# Edits to a minibinder on phage tail assembly chaperone G

The binder covers a mostly helical surface of phage tail assembly chaperone G from Macrococcus. Greasy side chains there sit among acidic ones, and the patch runs on into a C-terminal stretch carrying several lysines. Chaperones of this family help build the tails of bacteriophages.

Everything said here about structure and binding is computed, not measured.

Target sequence: MRKINLITDLEKGTKKEFTSSFTKGSLAMRALKIGKAFEDMPEGVTPDIELIDELADVVAESYNGQFTKEEMLDGIDAPELFEILMEQLQSIFAKKEVSDTTKDFLDKKNK

Starting binder, 68 residues: SIMFVYRVRLLIKLLRRALDGEADEDDLGYAGLYSLDELDRMFERYAREYPDDEEFAAGYAQWRRARA

Structure prediction before any mutation:
């Protein structure tokens, strides 16, 4: 279950955690196209603002209307924004059913 | 690629949480997309290409100890 923590009241510093348990296939296809664009992009290149904006759209839509894109963007400290959006992009493809020796290894260490 | 950099940065954060006993089911599910050997190779490559990334280096040292 995917999650994101957003500042919802800047003056009070209130944070709220939102979760998503379902992502539409059409949205996942948009996420794949965005991921491909970043795969083709060398390290150190500044991403095009329109690509970042589309990423923000996809991430916000993946939370199924619990907040708007603007609320999401305003709820993340600016230096952390791109890293958080990239983490969210990658999390769309995490699968609970992909269990292997890595998950078992980490489960044992996570005690 | 930019994707490789952020993939490794996410993975090392999740692994640190797991090794510290703080990982949740989503962290483990994402890391479980990769075999232990794939993780070793990605981290070794990142360490060679980004030797000045101190945050990664700390997590990588922790990972190496856990794998030994």

The binder's first helix does much of the work in the starting model. Ile2 and Met3 lie on the target's hydrophobic residues, Tyr6 covers Phe82 and Met86, and Arg7 and Lys13 pair with target glutamates. The later segments reach the target's C-terminal stretch, where Leu36, Trp63 and Arg67 meet Phe105. Each edit below is tried on the template, the best design so far.

## Ile2 to Gln

Changing Ile2, at the start of helix 1, to Gln is predicted to weaken binding. In the template, Ile2 lies against the target's Met41, Glu43, Pro47 and Phe82, and its backbone hydrogen-bonds with that of Met41. The model finds no trustworthy placement for the mutant, so its new contacts are unknown. A likely reason is that Gln brings a polar group to a mostly greasy spot. The template stays unchanged.

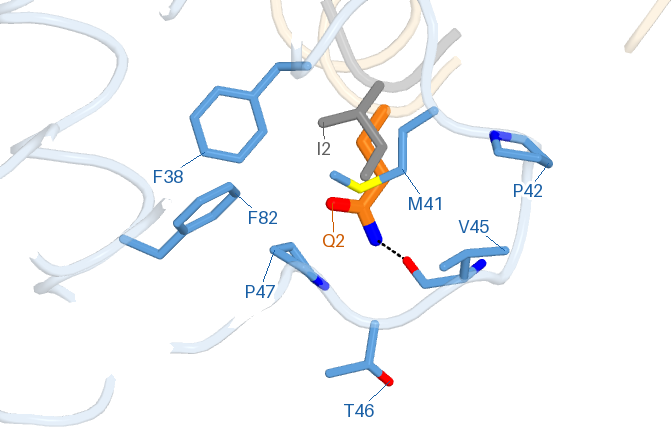
Close-up of Ile2 to Gln, with the old side chain gray, the new one orange and the target's residues, including Met41, Pro47 and Phe82, blue. Dashes in these pictures mark polar contacts in a single prediction; the description keeps to bonds found in a majority of the models.

## Met3 to Phe

With Phe in place of Met3 on helix 1, the modelled interaction gets weaker. Met3 rests on the target's Phe38, Glu39, Met86 and Gln90. The mutant's pose is too uncertain to show what Phe does instead. Both side chains are hydrophobic, so polarity is not the issue; the bulkier, more rigid ring may simply fit less well. The template keeps Met3.

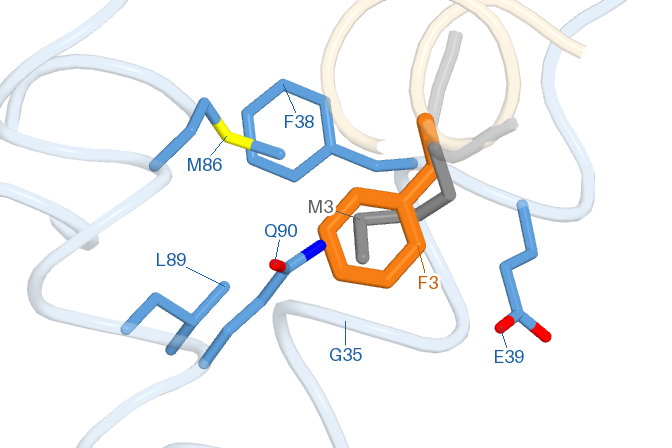
Close-up of Met3 to Phe beside the target's Phe38, Glu39, Met86 and Gln90.

## Ala18 to Leu

Replacing Ala18, near the end of helix 1, with Leu leaves predicted binding about level. Both residues lie against the target's Leu106. The mutant loses the backbone hydrogen bond between position 18 and Asn110, along with backbone bonds from Glu22 and Ala23 to Asn110 and from Leu36 to Thr102, while Ala66 gains one to Lys109. The larger greasy side chain may offset some of these losses. The template does not change.

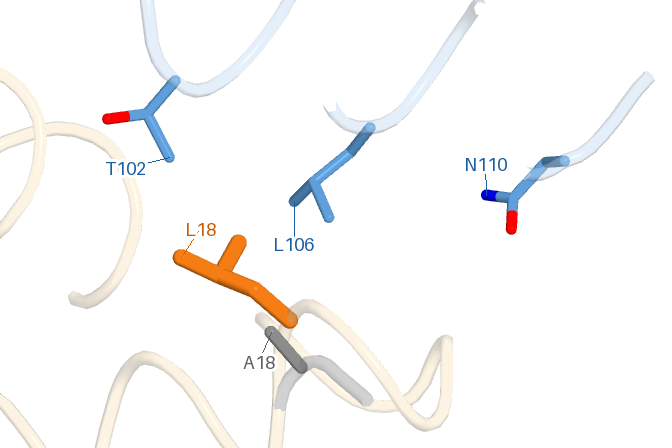
Close-up of Ala18 to Leu near the target's Thr102, Leu106 and Asn110.

## Ser1 to Arg

Arg in place of Ser1, in the loop before helix 1, is predicted to weaken binding. Ser1 hydrogen-bonds to the target's Glu39, and its backbone bonds to Glu43. A positive charge beside two glutamates looks attractive on paper, yet the mutant yields no reliable pose, and the available contacts do not explain the result. Ser1 remains in the template.

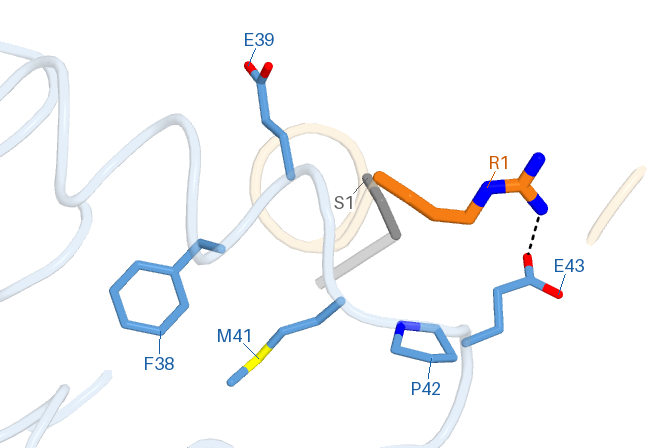
Close-up of Ser1 to Arg near the target's Glu39, Met41 and Glu43.

## Arg7 to Ala

The modelled interaction gets weaker when Arg7, on helix 1, becomes Ala. Arg7 forms a salt bridge with the target's Glu39. Ala has no charge with which to replace it, which probably accounts for the loss, although the mutant's own placement cannot be trusted. The template retains Arg7.

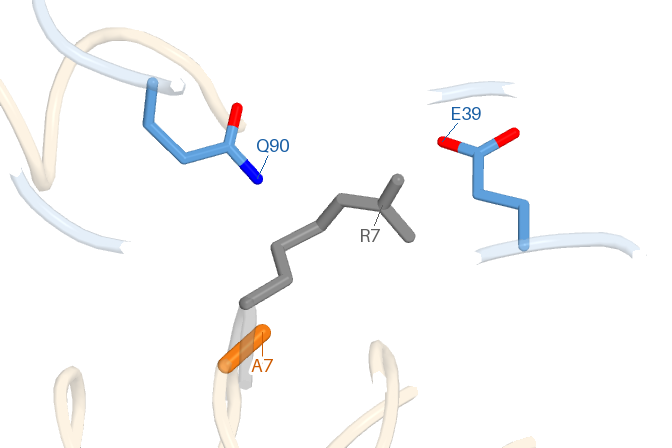
Close-up of Arg7 to Ala near the target's Glu39 and Gln90.

## Leu19 to Asp

Exchanging Leu19, at the far end of helix 1, for Asp makes little difference to predicted binding. Leu19 lies along the target's Lys109, whereas Asp19 only grazes it and forms no salt bridge. Elsewhere, Ala66 picks up contacts with Phe105 and Lys109, and Ala18 loses its backbone bond to Asn110. The opposite charge seems to bring no benefit without a close pairing. The template stands.

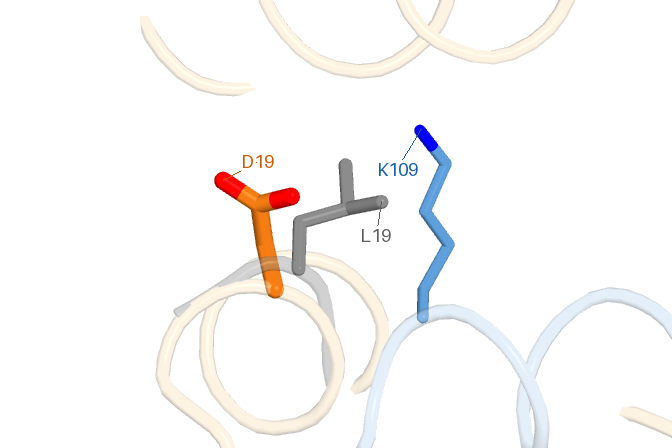
Close-up of Leu19 to Asp beside the target's Lys109.

## Arg17 to Lys

Swapping Arg17 on helix 1 for Lys is predicted to be neutral. Either side chain comes only marginally near the target's Asn110, and both are positively charged, so little change is unsurprising. In the mutant model, the binder's Glu25 gains a salt bridge with Lys103, while Ala18 loses its backbone bond to Asn110. Arg17 stays in the template.

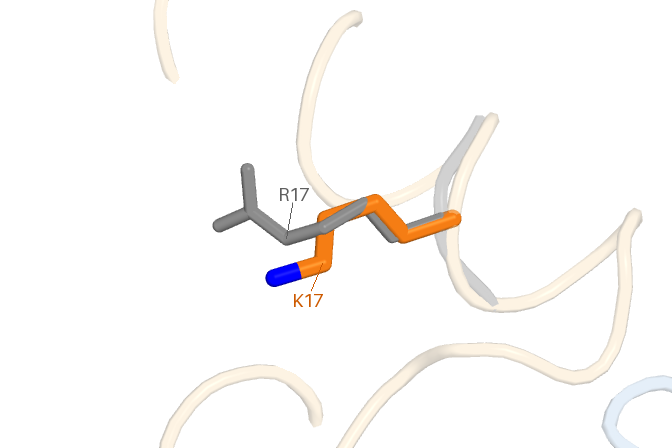
Close-up of Arg17 to Lys, with no target residue near enough to be drawn.

## Leu36 to Ser

Ser in place of Leu36, on helix 3, leaves the modelled interaction essentially as strong as before. Leu36 packs against the target's Thr102 and Phe105 and makes a backbone hydrogen bond to Thr102; Ser36 has only faint contact there. Backbone bonds from Ala18, Glu22 and Ala23 to Asn110 also disappear, and Gly29 gains one with Lys95. On contacts alone a loss would be expected, so the level result remains unexplained. The template keeps Leu36.

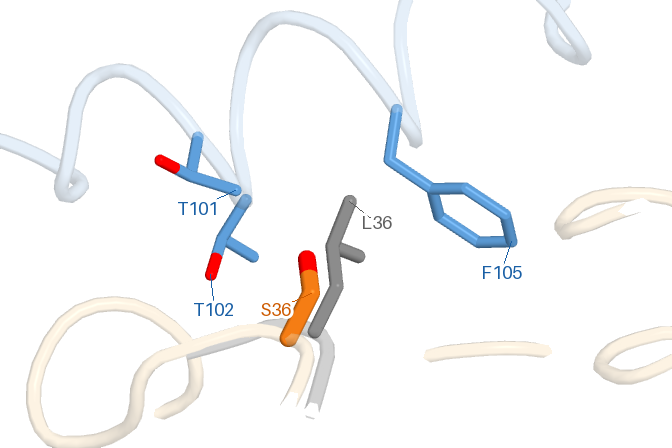
Close-up of Leu36 to Ser near the target's Thr101, Thr102 and Phe105.

## Phe4 to Lys with Tyr6 to Trp

This mutant carries two edits on helix 1, Phe4 to Lys and Tyr6 to Trp, and the pair is predicted to weaken binding. Phe4 hardly meets the target, coming closest to Glu39. Tyr6 is far more engaged, packing on Phe82, Glu83 and Met86 with a backbone hydrogen bond to Gln90. The mutant has no dependable pose, and because the edits arrive together, neither can be singled out for blame. The template is unaltered.

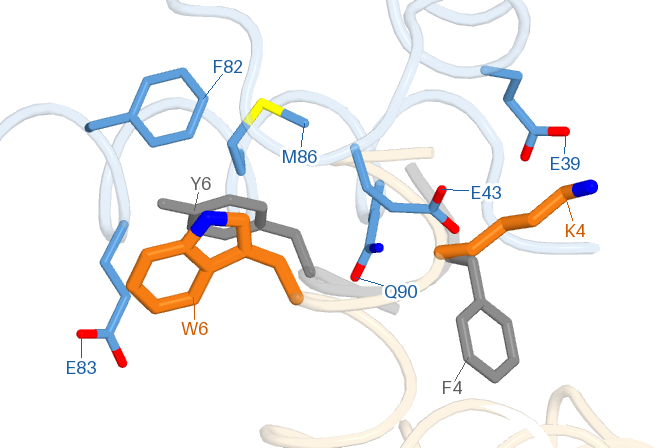
Close-up of Phe4 to Lys and Tyr6 to Trp near the target's Glu39, Phe82, Glu83 and Met86.

## Leu33 to Gln

Turning Leu33, on helix 2, into Gln is predicted to strengthen binding. Leu33 has only loose contact with the target's Phe93, Ala94, Lys95 and Val98, and Gln33 at first touches just Ala94 and Lys95, also lightly. Elsewhere, the binder's Glu25 gains a salt bridge with Lys103 but sits near the like-charged Asp107, and Tyr30 loses a hydrogen bond to Gln90. The new salt bridge may help, though the contacts at position 33 do not account for the gain. Gln33 enters the template.

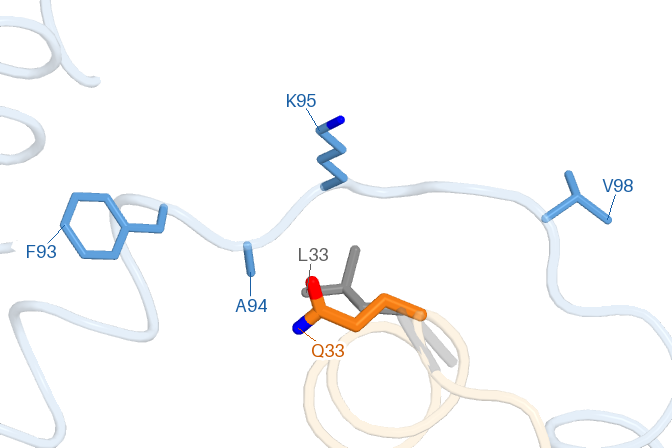
Close-up of Leu33 to Gln near the target's Phe93, Ala94, Lys95 and Val98.

## Ser35 to Asp

On the template with Gln33, changing Ser35 in the following loop to Asp has no clear predicted effect. Ser35 comes only lightly near the target's Thr102, and Asp35 adds an equally light approach to Ser99. Ser1 also loses its backbone bond to Glu43. With so little contact before or after, the added charge probably has little to act on. Ser35 is kept.

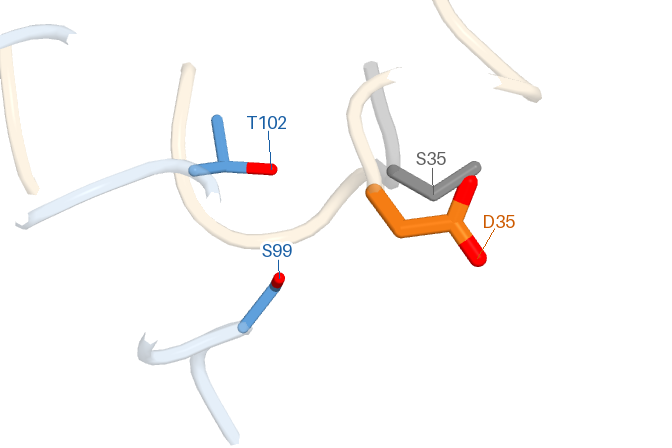
Close-up of Ser35 to Asp near the target's Ser99 and Thr102.

## Tyr6 to Arg

Arg in place of Tyr6, tested alone, makes the modelled interaction much weaker. The Tyr covers the target's Phe82, Glu83 and Met86, and its backbone reaches Gln90. No credible pose emerges for the mutant. Arg could in principle attract Glu83, but it lacks the aromatic ring that sits against Phe82 and Met86, and that loss is the likelier reason. Tyr6 stays.

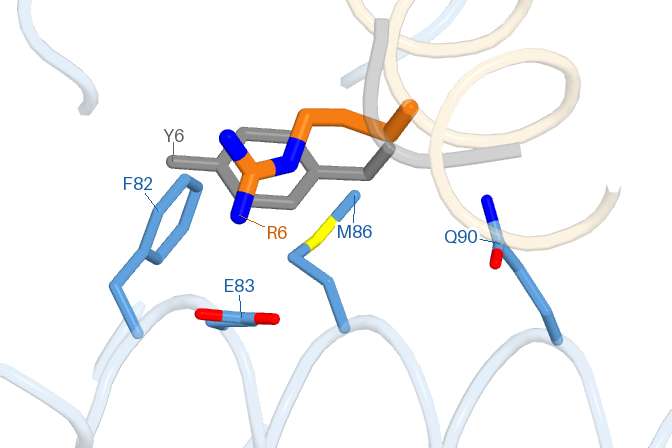
Close-up of Tyr6 to Arg near the target's Phe82, Glu83, Met86 and Gln90.

## Tyr50 to His

Replacing Tyr50, in a loop after helix 3, with His is predicted to strengthen binding. In the current template Tyr50 only skims the target's Glu43, whereas His50 hydrogen-bonds to it. A smaller polar ring that can carry positive charge plausibly suits this acidic neighbor better. The template now holds both Gln33 and His50.

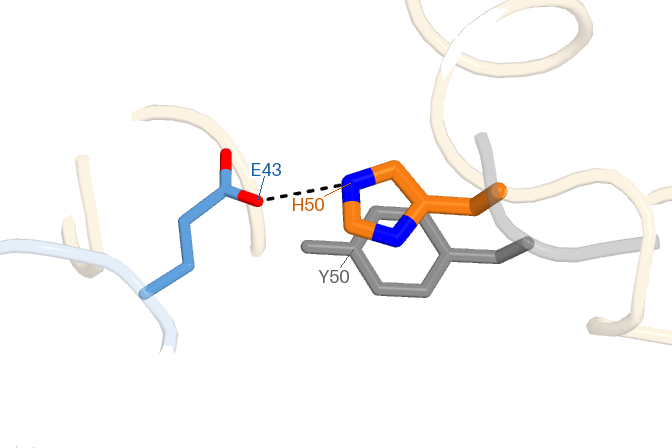
Close-up of Tyr50 to His beside the target's Glu43.

## Gln33 to Leu

Returning position 33 to Leu weakens the modelled interaction. In the present template, Gln33 packs on the target's Ala94 and its side chain hydrogen-bonds to the backbone of Lys95. Leu33 packs on both residues but cannot form that bond, a likely cause of the loss. The mutant also loses the salt bridge between Glu25 and Lys103, even as Tyr30 regains its hydrogen bond to Gln90. Gln33 remains.

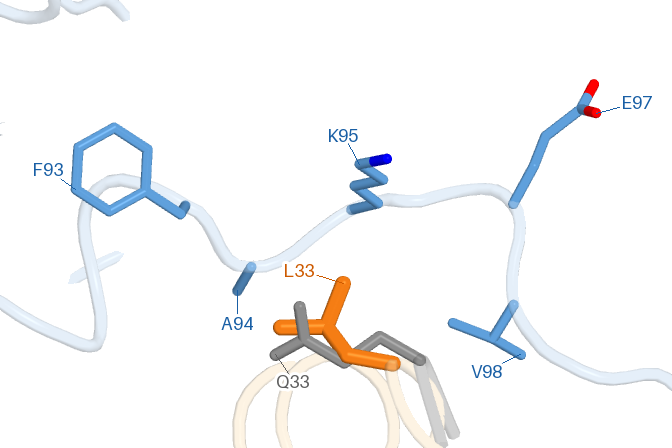
Close-up of Gln33 to Leu near the target's Phe93, Ala94, Lys95 and Val98.

## Ala23 to Ser

Ser at position 23, in the loop after helix 1, is predicted to weaken binding. Ala23 offers a backbone hydrogen bond to the target's Asn110; Ser23 keeps no steady contact. The backbone bonds from Ala18 and Glu22 to Asn110 vanish too, though Ala66 gains contacts with Phe105 and Lys109. Losing this cluster may contribute, but similar losses accompany neutral edits, so the explanation is incomplete. Ala23 is retained.

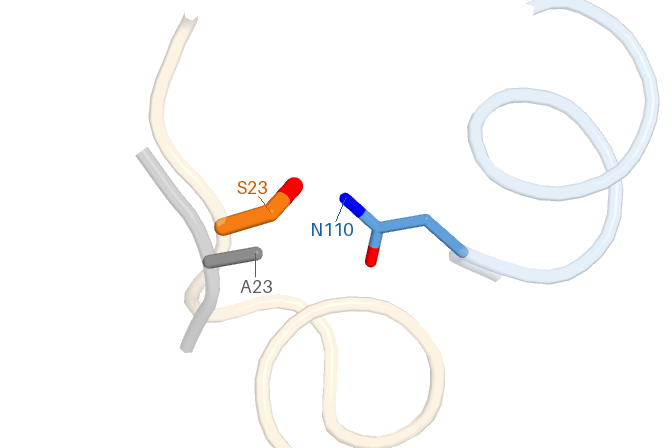
Close-up of Ala23 to Ser near the target's Asn110.

## Gly32 to Ala

Ala in place of Gly32, on helix 2, is predicted to strengthen binding by a large margin. Gly32 meets the target through a backbone hydrogen bond with Ser99. Ala32 keeps that bond and adds packing on Val98, Thr102 and Lys103. The extra methyl group appears small enough to fit and large enough to make new contact. Ala32 joins the template.

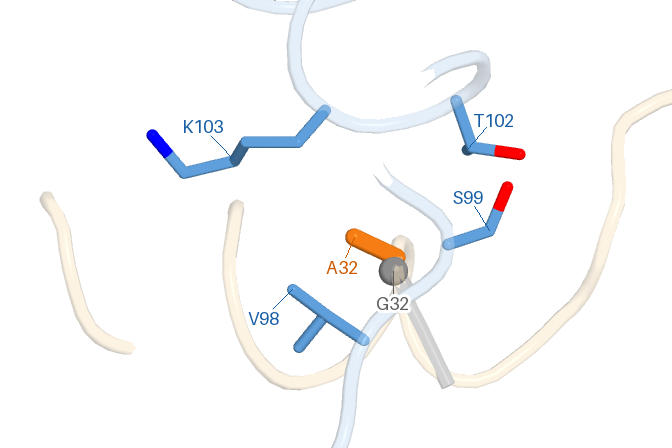
Close-up of Gly32 to Ala near the target's Val98, Ser99, Thr102 and Lys103.

## Leu36 to Tyr

Placing Tyr at position 36 makes the modelled interaction much weaker. Tyr36 still packs on the target's Thr102 and Phe105 and adds Thr101, but the backbone hydrogen bond to Thr102 is gone and the neighboring Ala32 no longer packs on Thr102. The larger ring may crowd this junction, whereas the small Ser, tried on an earlier template, is tolerated. Leu36 stays in place.

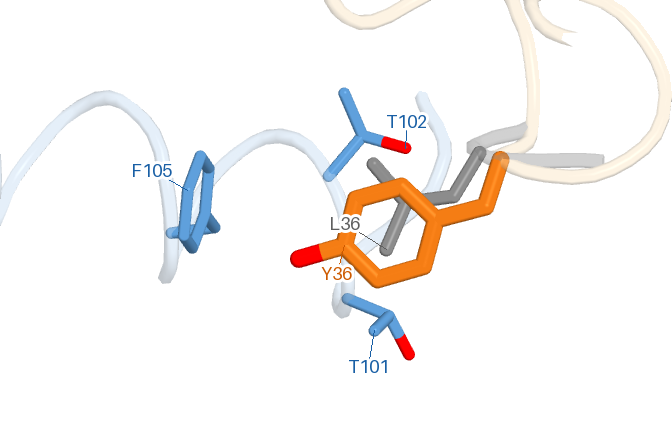
Close-up of Leu36 to Tyr near the target's Thr101, Thr102 and Phe105.

## Ile2 to Leu with Gly29 to Asn

Two edits arrive together here, Ile2 to Leu on helix 1 and Gly29 to Asn on helix 2, and the combination is predicted to strengthen binding. Leu2 holds on to Met41, including the backbone bond, and to Pro47, while exchanging Glu43 and Phe82 for Phe38. Asn29 forms a hydrogen bond to Lys103, where Gly29 had only slight contact with Val98. Asp26 loses its bond to Met1. Both new contacts are plausible contributors, but their shares cannot be separated. Both edits enter the template.

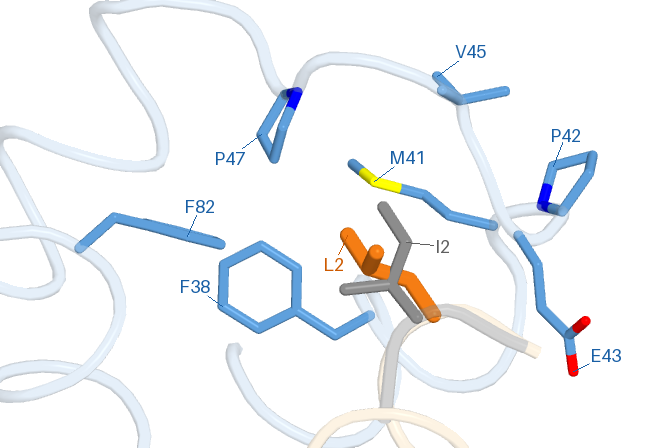
Close-up of the Ile2 to Leu edit near the target's Phe38, Met41, Pro47 and Phe82.

## Ala66 to Ile

Ile in place of Ala66, on helix 4, weakens the modelled interaction. Ala66 lightly touches the target's Phe105 and Lys109; Ile66 packs more firmly on Phe105, and Asp26 recovers its contacts with Met1. These changes look favorable, so the contacts leave the loss unexplained. The template keeps Ala66.

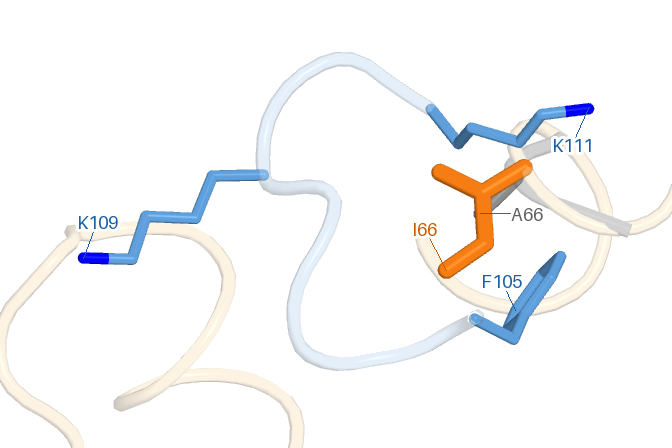
Close-up of Ala66 to Ile near the target's Phe105, Lys109 and Lys111.

## The final design

The best design overall combines Leu2, Asn29, Ala32, Gln33 and His50. Its predicted binding is far stronger than that of the starting design, and its modelled interface is confident.

Final binder: SLMFVYRVRLLIKLLRRALDGEADEDDLNYAAQYSLDELDRMFERYAREHPDDEEFAAGYAQWRRARA

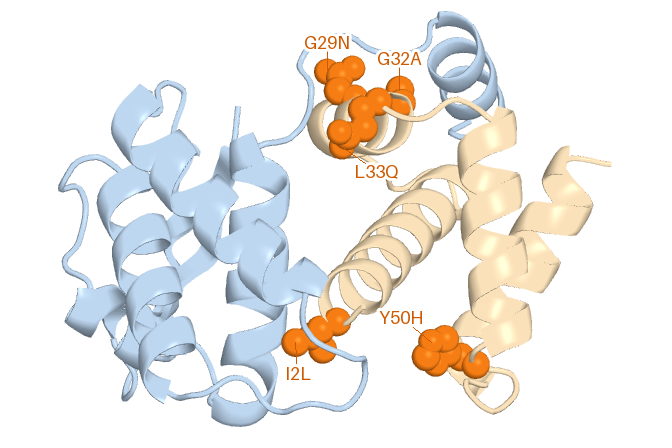
The whole final complex, with the target pale blue, the binder pale orange and the side chains that differ from the starting design shown as orange spheres.

## What this target wants from a binder

The predictions favor a first helix that is greasy where it meets the target's hydrophobic residues and charged where it meets the acidic ones. Position 2 calls for an aliphatic side chain near Met41 and Pro47: Gln does worse than Ile, while Leu appears in a better design but was tested only alongside Asn29. Met suits position 3 better than Phe. Tyr belongs at position 6, where Arg fares far worse; Trp remains unresolved because it came with a second edit. Arg7 is worth keeping for Glu39, but extra positive charge is not automatically useful, as Arg at position 1 shows.

On helix 2, small and polar choices do well against the target's C-terminal stretch. Ala is strongly favored over Gly at position 32, and Gln over Leu at position 33 in both directions of the swap. Asn29 can reach Lys103, though its separate value is unknown. In the loop after helix 3, His50 is favored over Tyr beside Glu43.

Bulk needs care near Thr102 and Phe105. Tyr at position 36 is strongly disfavored, while Leu and Ser come out level, and Ile at position 66 loses to Ala despite touching Phe105 more. Ala23 is also better left alone. Positions 17, 18, 19 and 35 tolerate the single substitutions tried, so they offer freedom for other design needs, but no predicted gain so far.